A minibinder against a perlucin-like protein from Veneridae

The starting design is a 94-residue helical minibinder that lays its fourth helix across a perlucin-like protein from Veneridae, with its first and fifth helices adding contacts. None of the binders here has been made or tested, so every structure and binding effect is a prediction.

Target sequence, possibly a single domain: MKFGQISGLFSFLIYVTVNATDCQDRWVAFEGSCYLFGHDLIHFTEAEEYCRHHSAHLVQVETKAENMFLRDFLRDFKLADYWIGMTDETVEGVWKWYSNNEDVEYFDWGPTEPQNVNNEDCAVFGDTLDYQWADVKCATDRKALCEISTGNVDIIG

Starting binder: SEEEEEREEMRRLALEIARLKSRASEASSEEERERFREAEREAVRRLAEILRKYGVEFSEEVIMRDDREFILDFVIAVMQGNLEFIRELIREAQ

This is the structural model for those sequences.
């Protein structure tokens, strides 16, 4: 399924799809993106910098399919909470992707989340929430989850 | 192809090891825990048999140990078929 789709109609789409299924060592492929699961427990901004060192950004979850894949993968290992690359620091309750400042439209908040109290301006996949999402303080220690997409122009500044 | 089928088997075994390890840690009884650990051992032996064909050898204990950060990296390396990365991980864990 990774390669062999009809290429005559959308040759550029096939090109992007093929590239997205061949990820670097340590990176996991899914639907045009590559993901890196960091091990260090670090603050949000340190996690974003970690990802940028790899020419990536903290994960942007744009679809249910992407969300379910990541949750299933995280569920198999249950290591810790992982940062999601979004904040509502500029306007409370309005979430934007940190790397490109675009509005977040897909959400998978856990029960009673987001709390939006006490400046919990960052978000994680919560290991106690079956990896549904929770808002947390940005200056807490979570693991980085980095993403590269060849069709995404927002991570290389 | 035969290479792709073997890679699929390696991927399946690697993910099965991770799942069995997680289930064993969450088991509600020692009897249930031991069943998951025994199944994990079997999967590890089968994966080791495949990897030995490519010159990768490791002790069962390296995988059976409760080191889930290592297991995550190991599973990803196996899924990619990256023999050099697998060897590096095993060397560092020993």
């Amino acid at each position: 399924m990774k390669f062999g789709q009809i290429s005559g109609l959308f040759s550029f789409l096939i090109y992007v799809t093929v590239n997205a299924t061949d990820c670097q060592d340590r990176w996991v492929a899914f639907e045009g993106s590559c993901y890196l699961f960091g091990h260090d427990l670090i603050h949000f901004t340190e996690a974003e910098e970690y990802c940028r060192h790899h020419s990536a950004h903290l994960v942007q979850v744009e679809t249910k399919a992407e969300n379910m894949f990541l949750r299933d993968f995280l569920r198999d290992f249950k290591l810790a909470d992982y940062w999601i690359g979004m904040t509502d620091e500029t306007v409370e309750g309005v979430w934007k992707w940190y790397s490109n400042n675009e509005d977040v439209e897909y959400f998978d908040w856990g029960p009673t989340e987001p709390q939006n109290v006490n400046n919990e301006d960052c978000a994680v996949f919560g290991d106690t929430l079956d990896y549904q999402w929770a808002d947390v303080k940005c200056a807490t220690d979570r693991k980085a989850l980095c993403e590269i997409s060849t069709g995404n122009v927002d991570i290389i500044g | 192809s035969e290479e792709e089928e073997e890679r699929e088997e390696m991927r399946r075994l690697a993910l099965e090891i991770a799942r069995l390890k997680s289930r064993a840690s969450e088991a509600s009884s020692e009897e249930e825990r031991e069943r998951f650990r025994e199944a994990e051992r079997e999967a590890v032996r089968r994966l080791a048999e495949i990897l030995r064909k490519y010159g990768v050898e490791f002790s069962e204990e390296v995988i059976m140990r409760d080191d889930r950060e290592f297991i995550l990296d190991f599973v990803i390396a196996v899924m990619q078929g990256n023999l050099e990365f697998i060897r590096e991980l095993i060397r560092e864990a020993q």

On binder helix 4, I71, L72, V75 and I76 cover a hydrophobic patch around the target's F73 and F77. Binder R68 hydrogen-bonds to the backbone of F77, while A18 packs against that residue from helix 1. Salt bridges surround the patch, joining binder R19, E26, E69 and D73 to target D76, K78, K143 and R26, respectively. Binder Q80, N82 and F85 meet the target loop around R26. Each step modifies the best design so far, called the parent.

Step 1. L72I with D73I, both on helix 4, is predicted to bind far worse. In the parent, L72 touches target H39, F73, F77 and L79, while D73 pairs with target R26 and hydrogen-bonds to H39. The variant cannot be placed reliably. Isoleucine cannot make those polar bonds, though the altered branching at 72 may also matter.

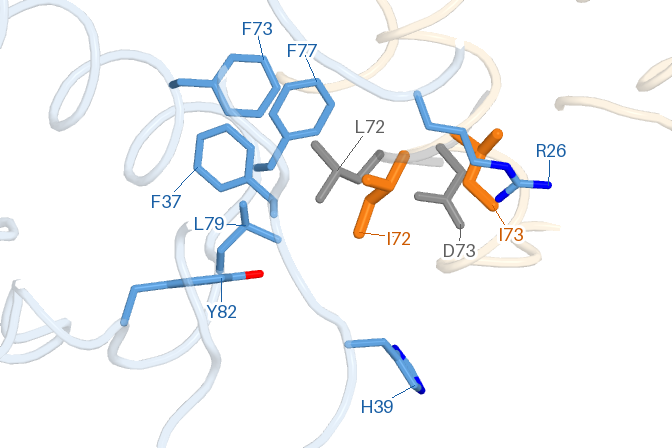
L72I and D73I, with old side chains gray, new ones orange and target residues blue, including R26, H39, F73 and F77. Dashes in these pictures mark polar contacts in a single prediction; a bond that most other predictions lack is treated as absent in the text.

Step 2. M79L with Q80G, at the end of helix 4, comes out ahead in the prediction. Leucine packs against target F73, which methionine only grazes. Glycine gives up hydrogen bonds to the backbone of target Q24, R26 and W27, but binder N82 and F85 now pack against target D25. Binder R68 also gains contact with target L79, while L72 leaves H39. Better hydrophobic fit and a closer approach to the loop could each contribute. Both substitutions carry forward.

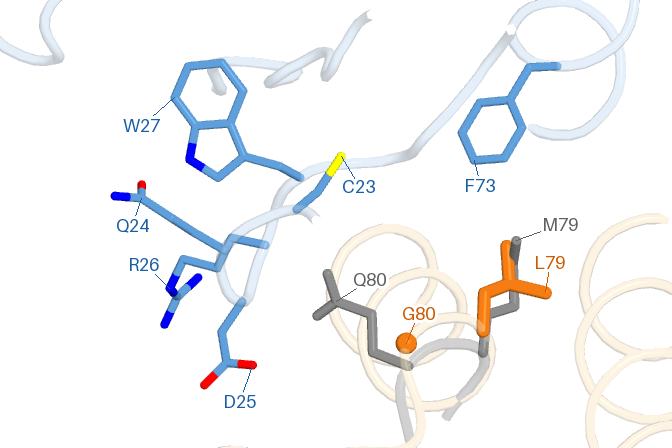
M79L and Q80G beside target F73 and the stretch from C23 to W27.

Step 3. E69I with E92R underperforms in silico. On helix 4, isoleucine still touches target H39 but loses the K143 salt bridge and contact with target L79, and binder L72 loses the contact it has with target F37 in the parent. Position 92, on helix 5, has no stable contact either way, making the missing glutamate the likelier cause.

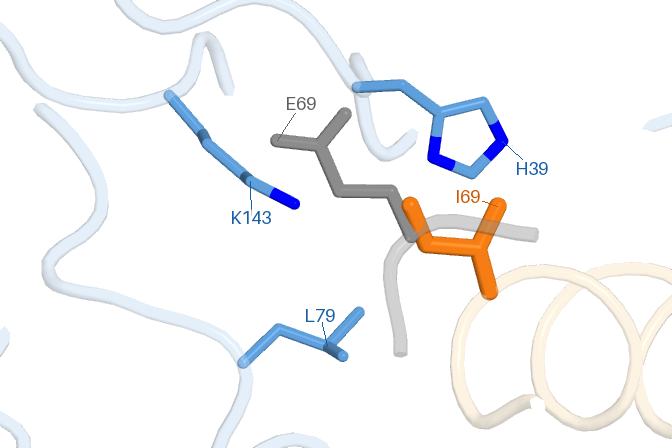
E69I with target H39, L79 and K143.

Step 4. I50L with I71L is predicted to be beneficial. In the parent, I71 on helix 4 only brushes target F77, whereas leucine packs against it, perhaps because branching farther from the backbone suits the approach to the ring. Position 50, on helix 2, stays out of the interface, though an indirect contribution is possible. This variant becomes the parent.

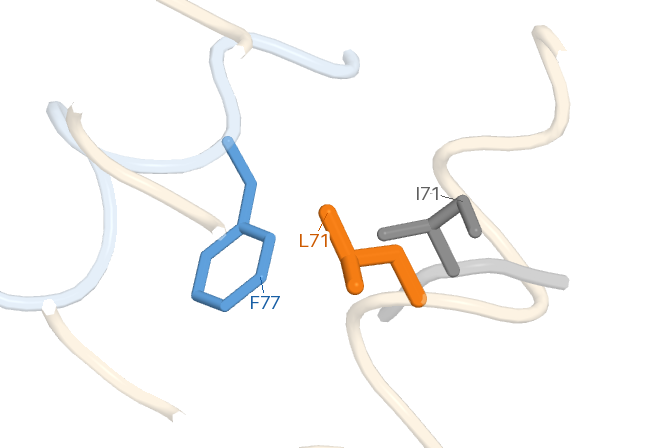
I71L next to target F77.

Step 5. E26R with I76L falls far behind in the prediction. On helix 1, arginine replaces the glutamate paired with target K78 and merely skims R75 and K78, both positive like itself. On helix 4, leucine keeps target R26 and F73 but trades W27 and F37 for V28. Either loss could be responsible, and a new contact between binder S22 and target D76 does not compensate.

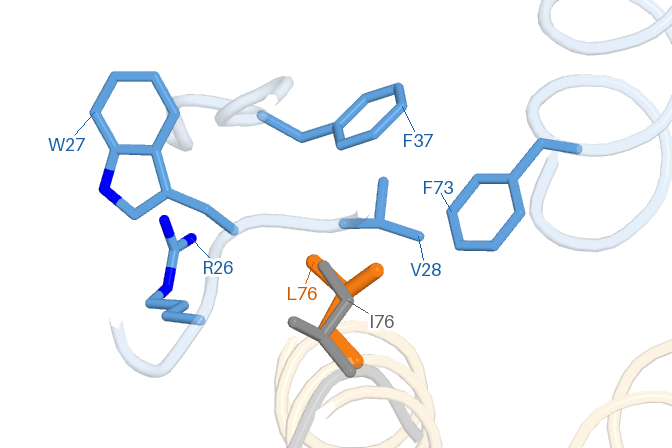
I76L among target R26, W27, V28, F37 and F73.

Step 6. E69K with I76F is predicted to be strongly deleterious. No reliable binding arrangement emerges. Judging from the parent, lysine would face the like charge of target K143, and phenylalanine may be too large for the space that isoleucine fills between target R26, W27, F37 and F73.

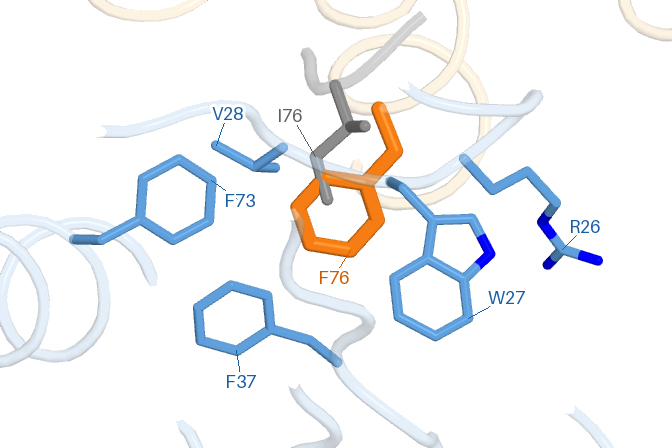
I76F with target R26, W27, V28, F37 and F73.

Step 7. E69L with D73F underperforms badly in silico, again without a dependable pose. The two acids on helix 4 supply salt bridges to target K143 and R26 and a hydrogen bond to H39. Hydrophobic replacements can make none of these, suggesting that this edge of the site needs polar partners.

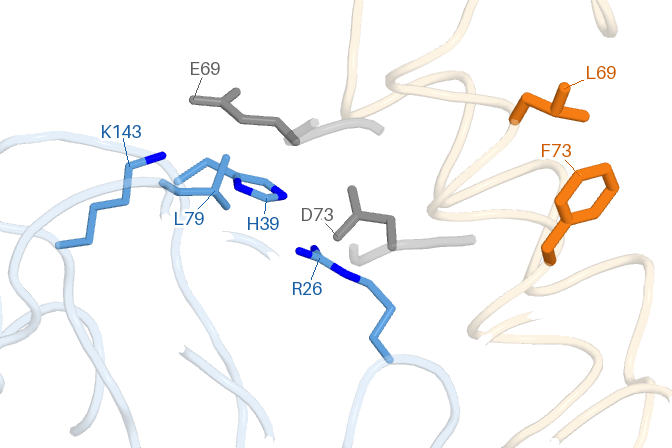
E69L and D73F laid onto the parent's pose, near target R26, H39, L79 and K143.

Step 8. R68A with L72F is predicted to diminish binding sharply. Alanine loses the hydrogen bond to the backbone of target F77 and scarcely reaches target L79. Phenylalanine keeps all of leucine's partners and adds target H39, but binder I76 comes off target F37. The larger ring may crowd its neighbour, though its effect cannot be separated from the lost hydrogen bond.

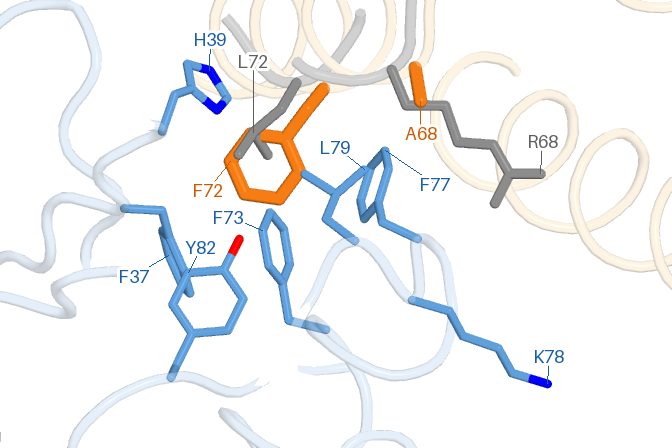
R68A and L72F with target residues including F37, H39, F73, F77 and L79.

Step 9. V75I with I76L comes out far behind in the prediction. Position 75 still rests on target F77, while leucine at 76 again loses target W27 and F37. The echo of step 5 suggests that isoleucine's particular shape matters here, although extra bulk at 75 could add to the cost.

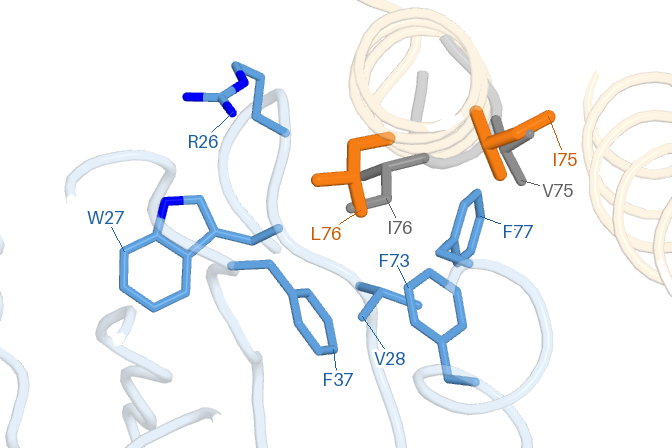
V75I and I76L facing target residues including W27, F37, F73 and F77.

Step 10. R19D with E69L is predicted to bind worse. On helix 1, aspartate turns a salt bridge with target D76 into a close meeting of negative charges. Leucine at 69 retains only target H39, losing K143 and target L79. Binder S22 gains target D76, but binder L72 and D73 lose packing against F37 and H39, respectively. The broken charge pairs are a plausible explanation.

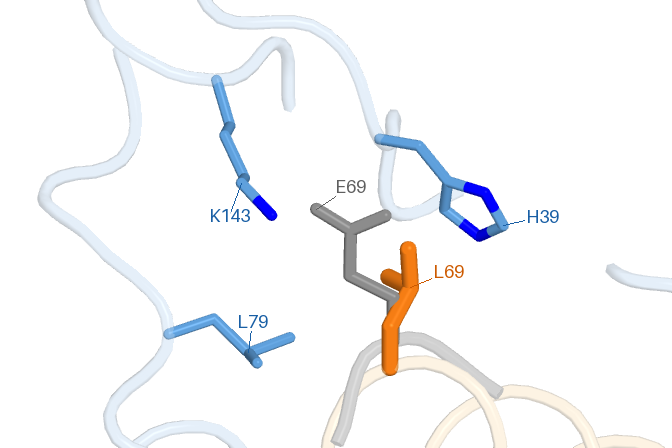
E69L beside target H39, L79 and K143.

Step 11. E8D with L15V, both on helix 1, is predicted to be neutral. Aspartate grazes target V16, where glutamate has no lasting contact. Valine exchanges leucine's marginal contacts with target F73 and D76 for packing against target Y15. These positions seem peripheral, and the parent is retained.

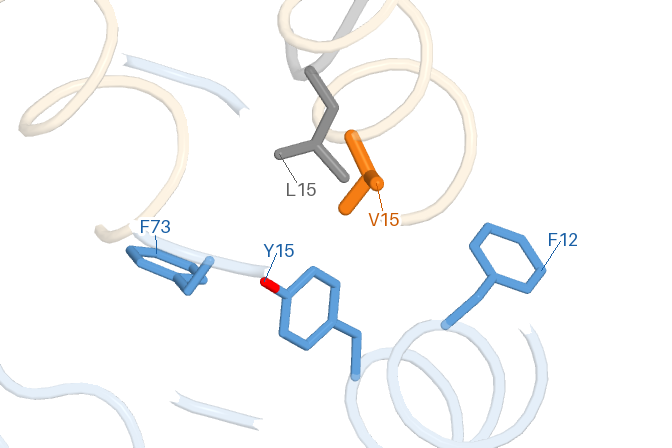
L15V with target F12, Y15 and F73.

Step 12. L71K with L72G underperforms by a wide margin in silico, and the variant has no trustworthy placement. Both parent leucines cover target F77, and L72 also reaches target F37, F73 and L79. Lysine brings charge to this hydrophobic surface, while glycine removes a central side chain and may destabilize helix 4.

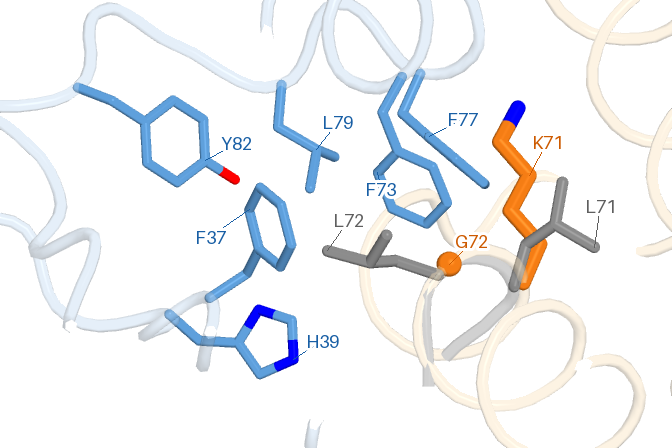
L71K and L72G laid onto the parent's pose, near target F37, F73, F77 and L79.

Step 13. With R19I and L72F, predicted binding is much worse. Isoleucine gives up the salt bridge to target D76 and touches target G8 instead. Phenylalanine again adds H39, but the binder shifts, and its L71, I76 and L79 lose target F77, F37 and F73, respectively. As in step 8, the bigger ring may come at the expense of neighbouring contacts.

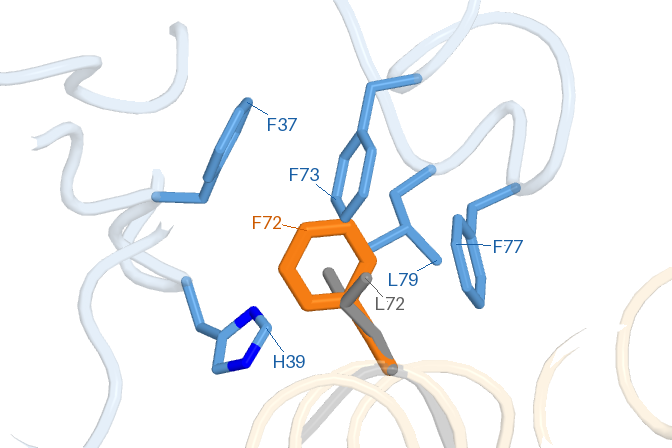
L72F near target F37, H39, F73 and F77, with the parent laid onto the variant's pose.

Step 14. V75W with L79F is predicted to be highly deleterious. Tryptophan keeps contact with target F77, but phenylalanine at 79 loses target F73 and finds no stable replacement. Binder L71 also leaves F77, and E69 leaves target L79. This face of helix 4 probably lacks room for the pair of aromatics.

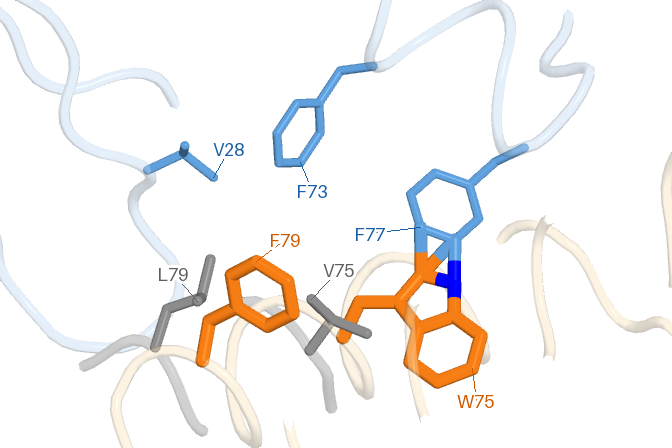
V75W and L79F with target V28, F73 and F77.

Step 15. R19M with L72V trails the parent by a long way in the prediction. Methionine loses the bridge to target D76, and the shorter valine no longer reaches target F37. The binder moves, bringing its S25 against target K78 but losing the R68 hydrogen bond and some packing by E69 and I76. Both the missing charge and the reduced reach may contribute.

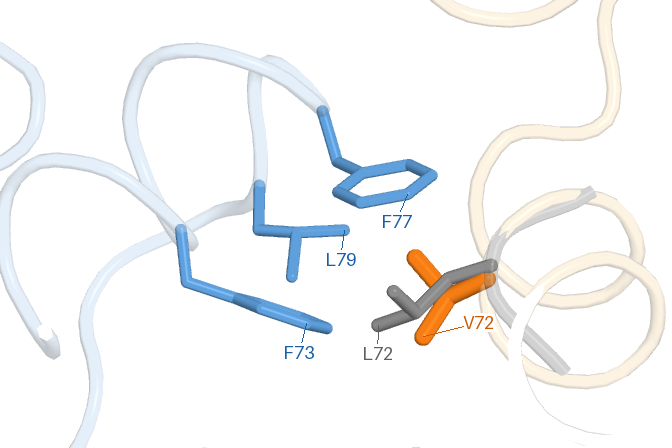
L72V near target F73, F77 and L79, with the parent laid onto the variant's pose.

Step 16. E69K with L79I is predicted to diminish binding. Lysine keeps target H39 but cannot pair with K143, and isoleucine only brushes target F73. Binder E88 replaces D73 as the partner of target R26, and binder L72 and I76 both lose F37. New helix 1 contacts from L15 and S22 apparently fail to offset these losses.

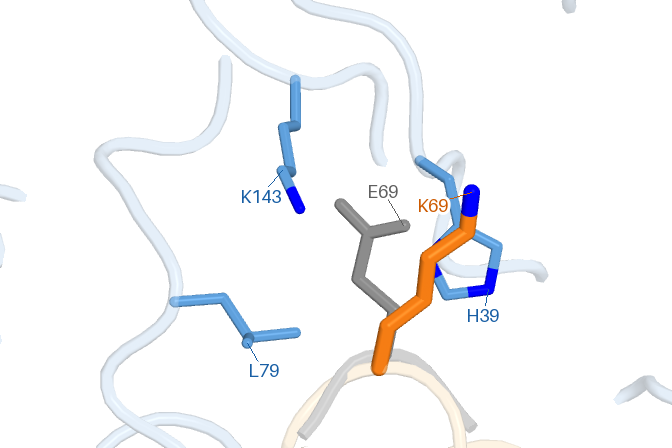
E69K alongside target H39, L79 and K143.

Step 17. A18L with L79E greatly underperforms in silico. On helix 1, leucine reaches target D76 as well as F77, while glutamate at 79, poorly suited to an aromatic surface, loses target F73. The pose changes, removing the R68 hydrogen bond and the packing of binder L71 and I76 against F77 and F37. Bulk at 18 may be pushing helix 4 out of place.

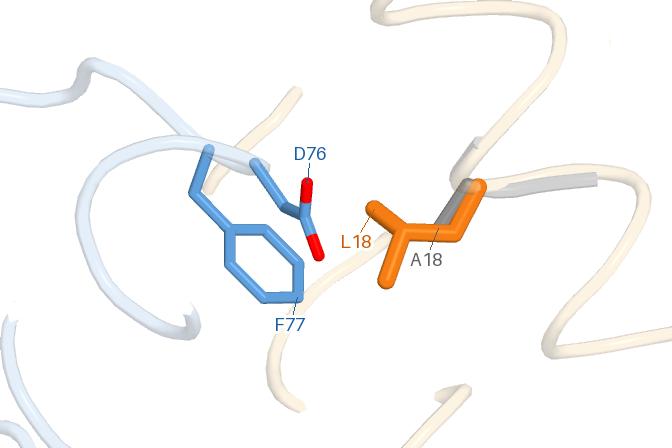
A18L near target D76 and F77, with the parent laid onto the variant's pose.

Step 18. E8D with A18R is predicted to bind far worse. Position 8 makes no stable contact. Arginine at 18 keeps target F77 and forms a salt bridge with target D76, but binder R19 loses its own bridge to that residue. Since E8D is tolerated alongside L15V in step 11, a long side chain in alanine's small space is the likelier problem.

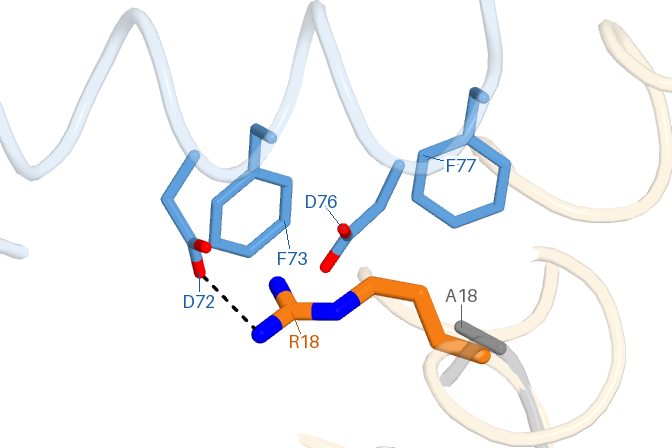
A18R near target D72, F73, D76 and F77, with the parent laid onto the variant's pose.

The best design is the one from step 4, carrying I50L, I71L, M79L and Q80G. It is predicted to bind far better than the start, with a confidently modelled interface.

Final binder: SEEEEEREEMRRLALEIARLKSRASEASSEEERERFREAEREAVRRLAELLRKYGVEFSEEVIMRDDREFLLDFVIAVLGGNLEFIRELIREAQ

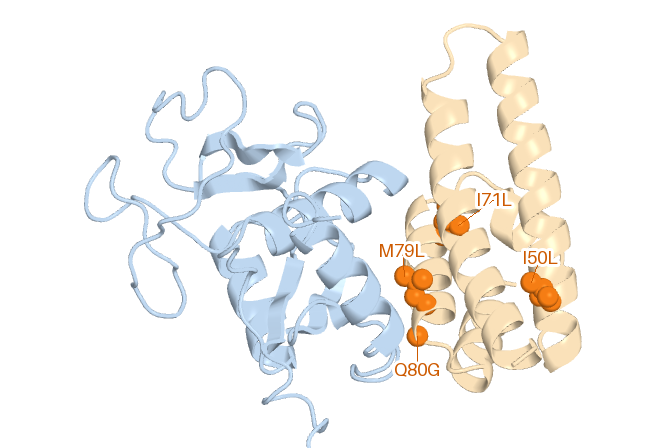
The final complex, with the target pale blue, the binder pale orange and side chains that differ from the start as orange spheres.

The predictions favor a helix of closely fitted aliphatic side chains over target F37, F73 and F77: leucine at binder positions 71, 72 and 79, valine at 75 and isoleucine at 76, supported by a small alanine at 18. Glycine at 80 works in combination with leucine at 79, with binder N82 and F85 resting against target D25.

Around that core, they favor keeping binder R19, E26, E69 and D73 opposite target D76, K78, K143 and R26, along with the hydrogen bond from binder R68 to the target backbone. Because the substitutions come in pairs, these individual preferences are inferences. Taken together, they argue against removing or reversing the surrounding charges, putting aromatics or charges into the core, and assuming that leucine and isoleucine are interchangeable.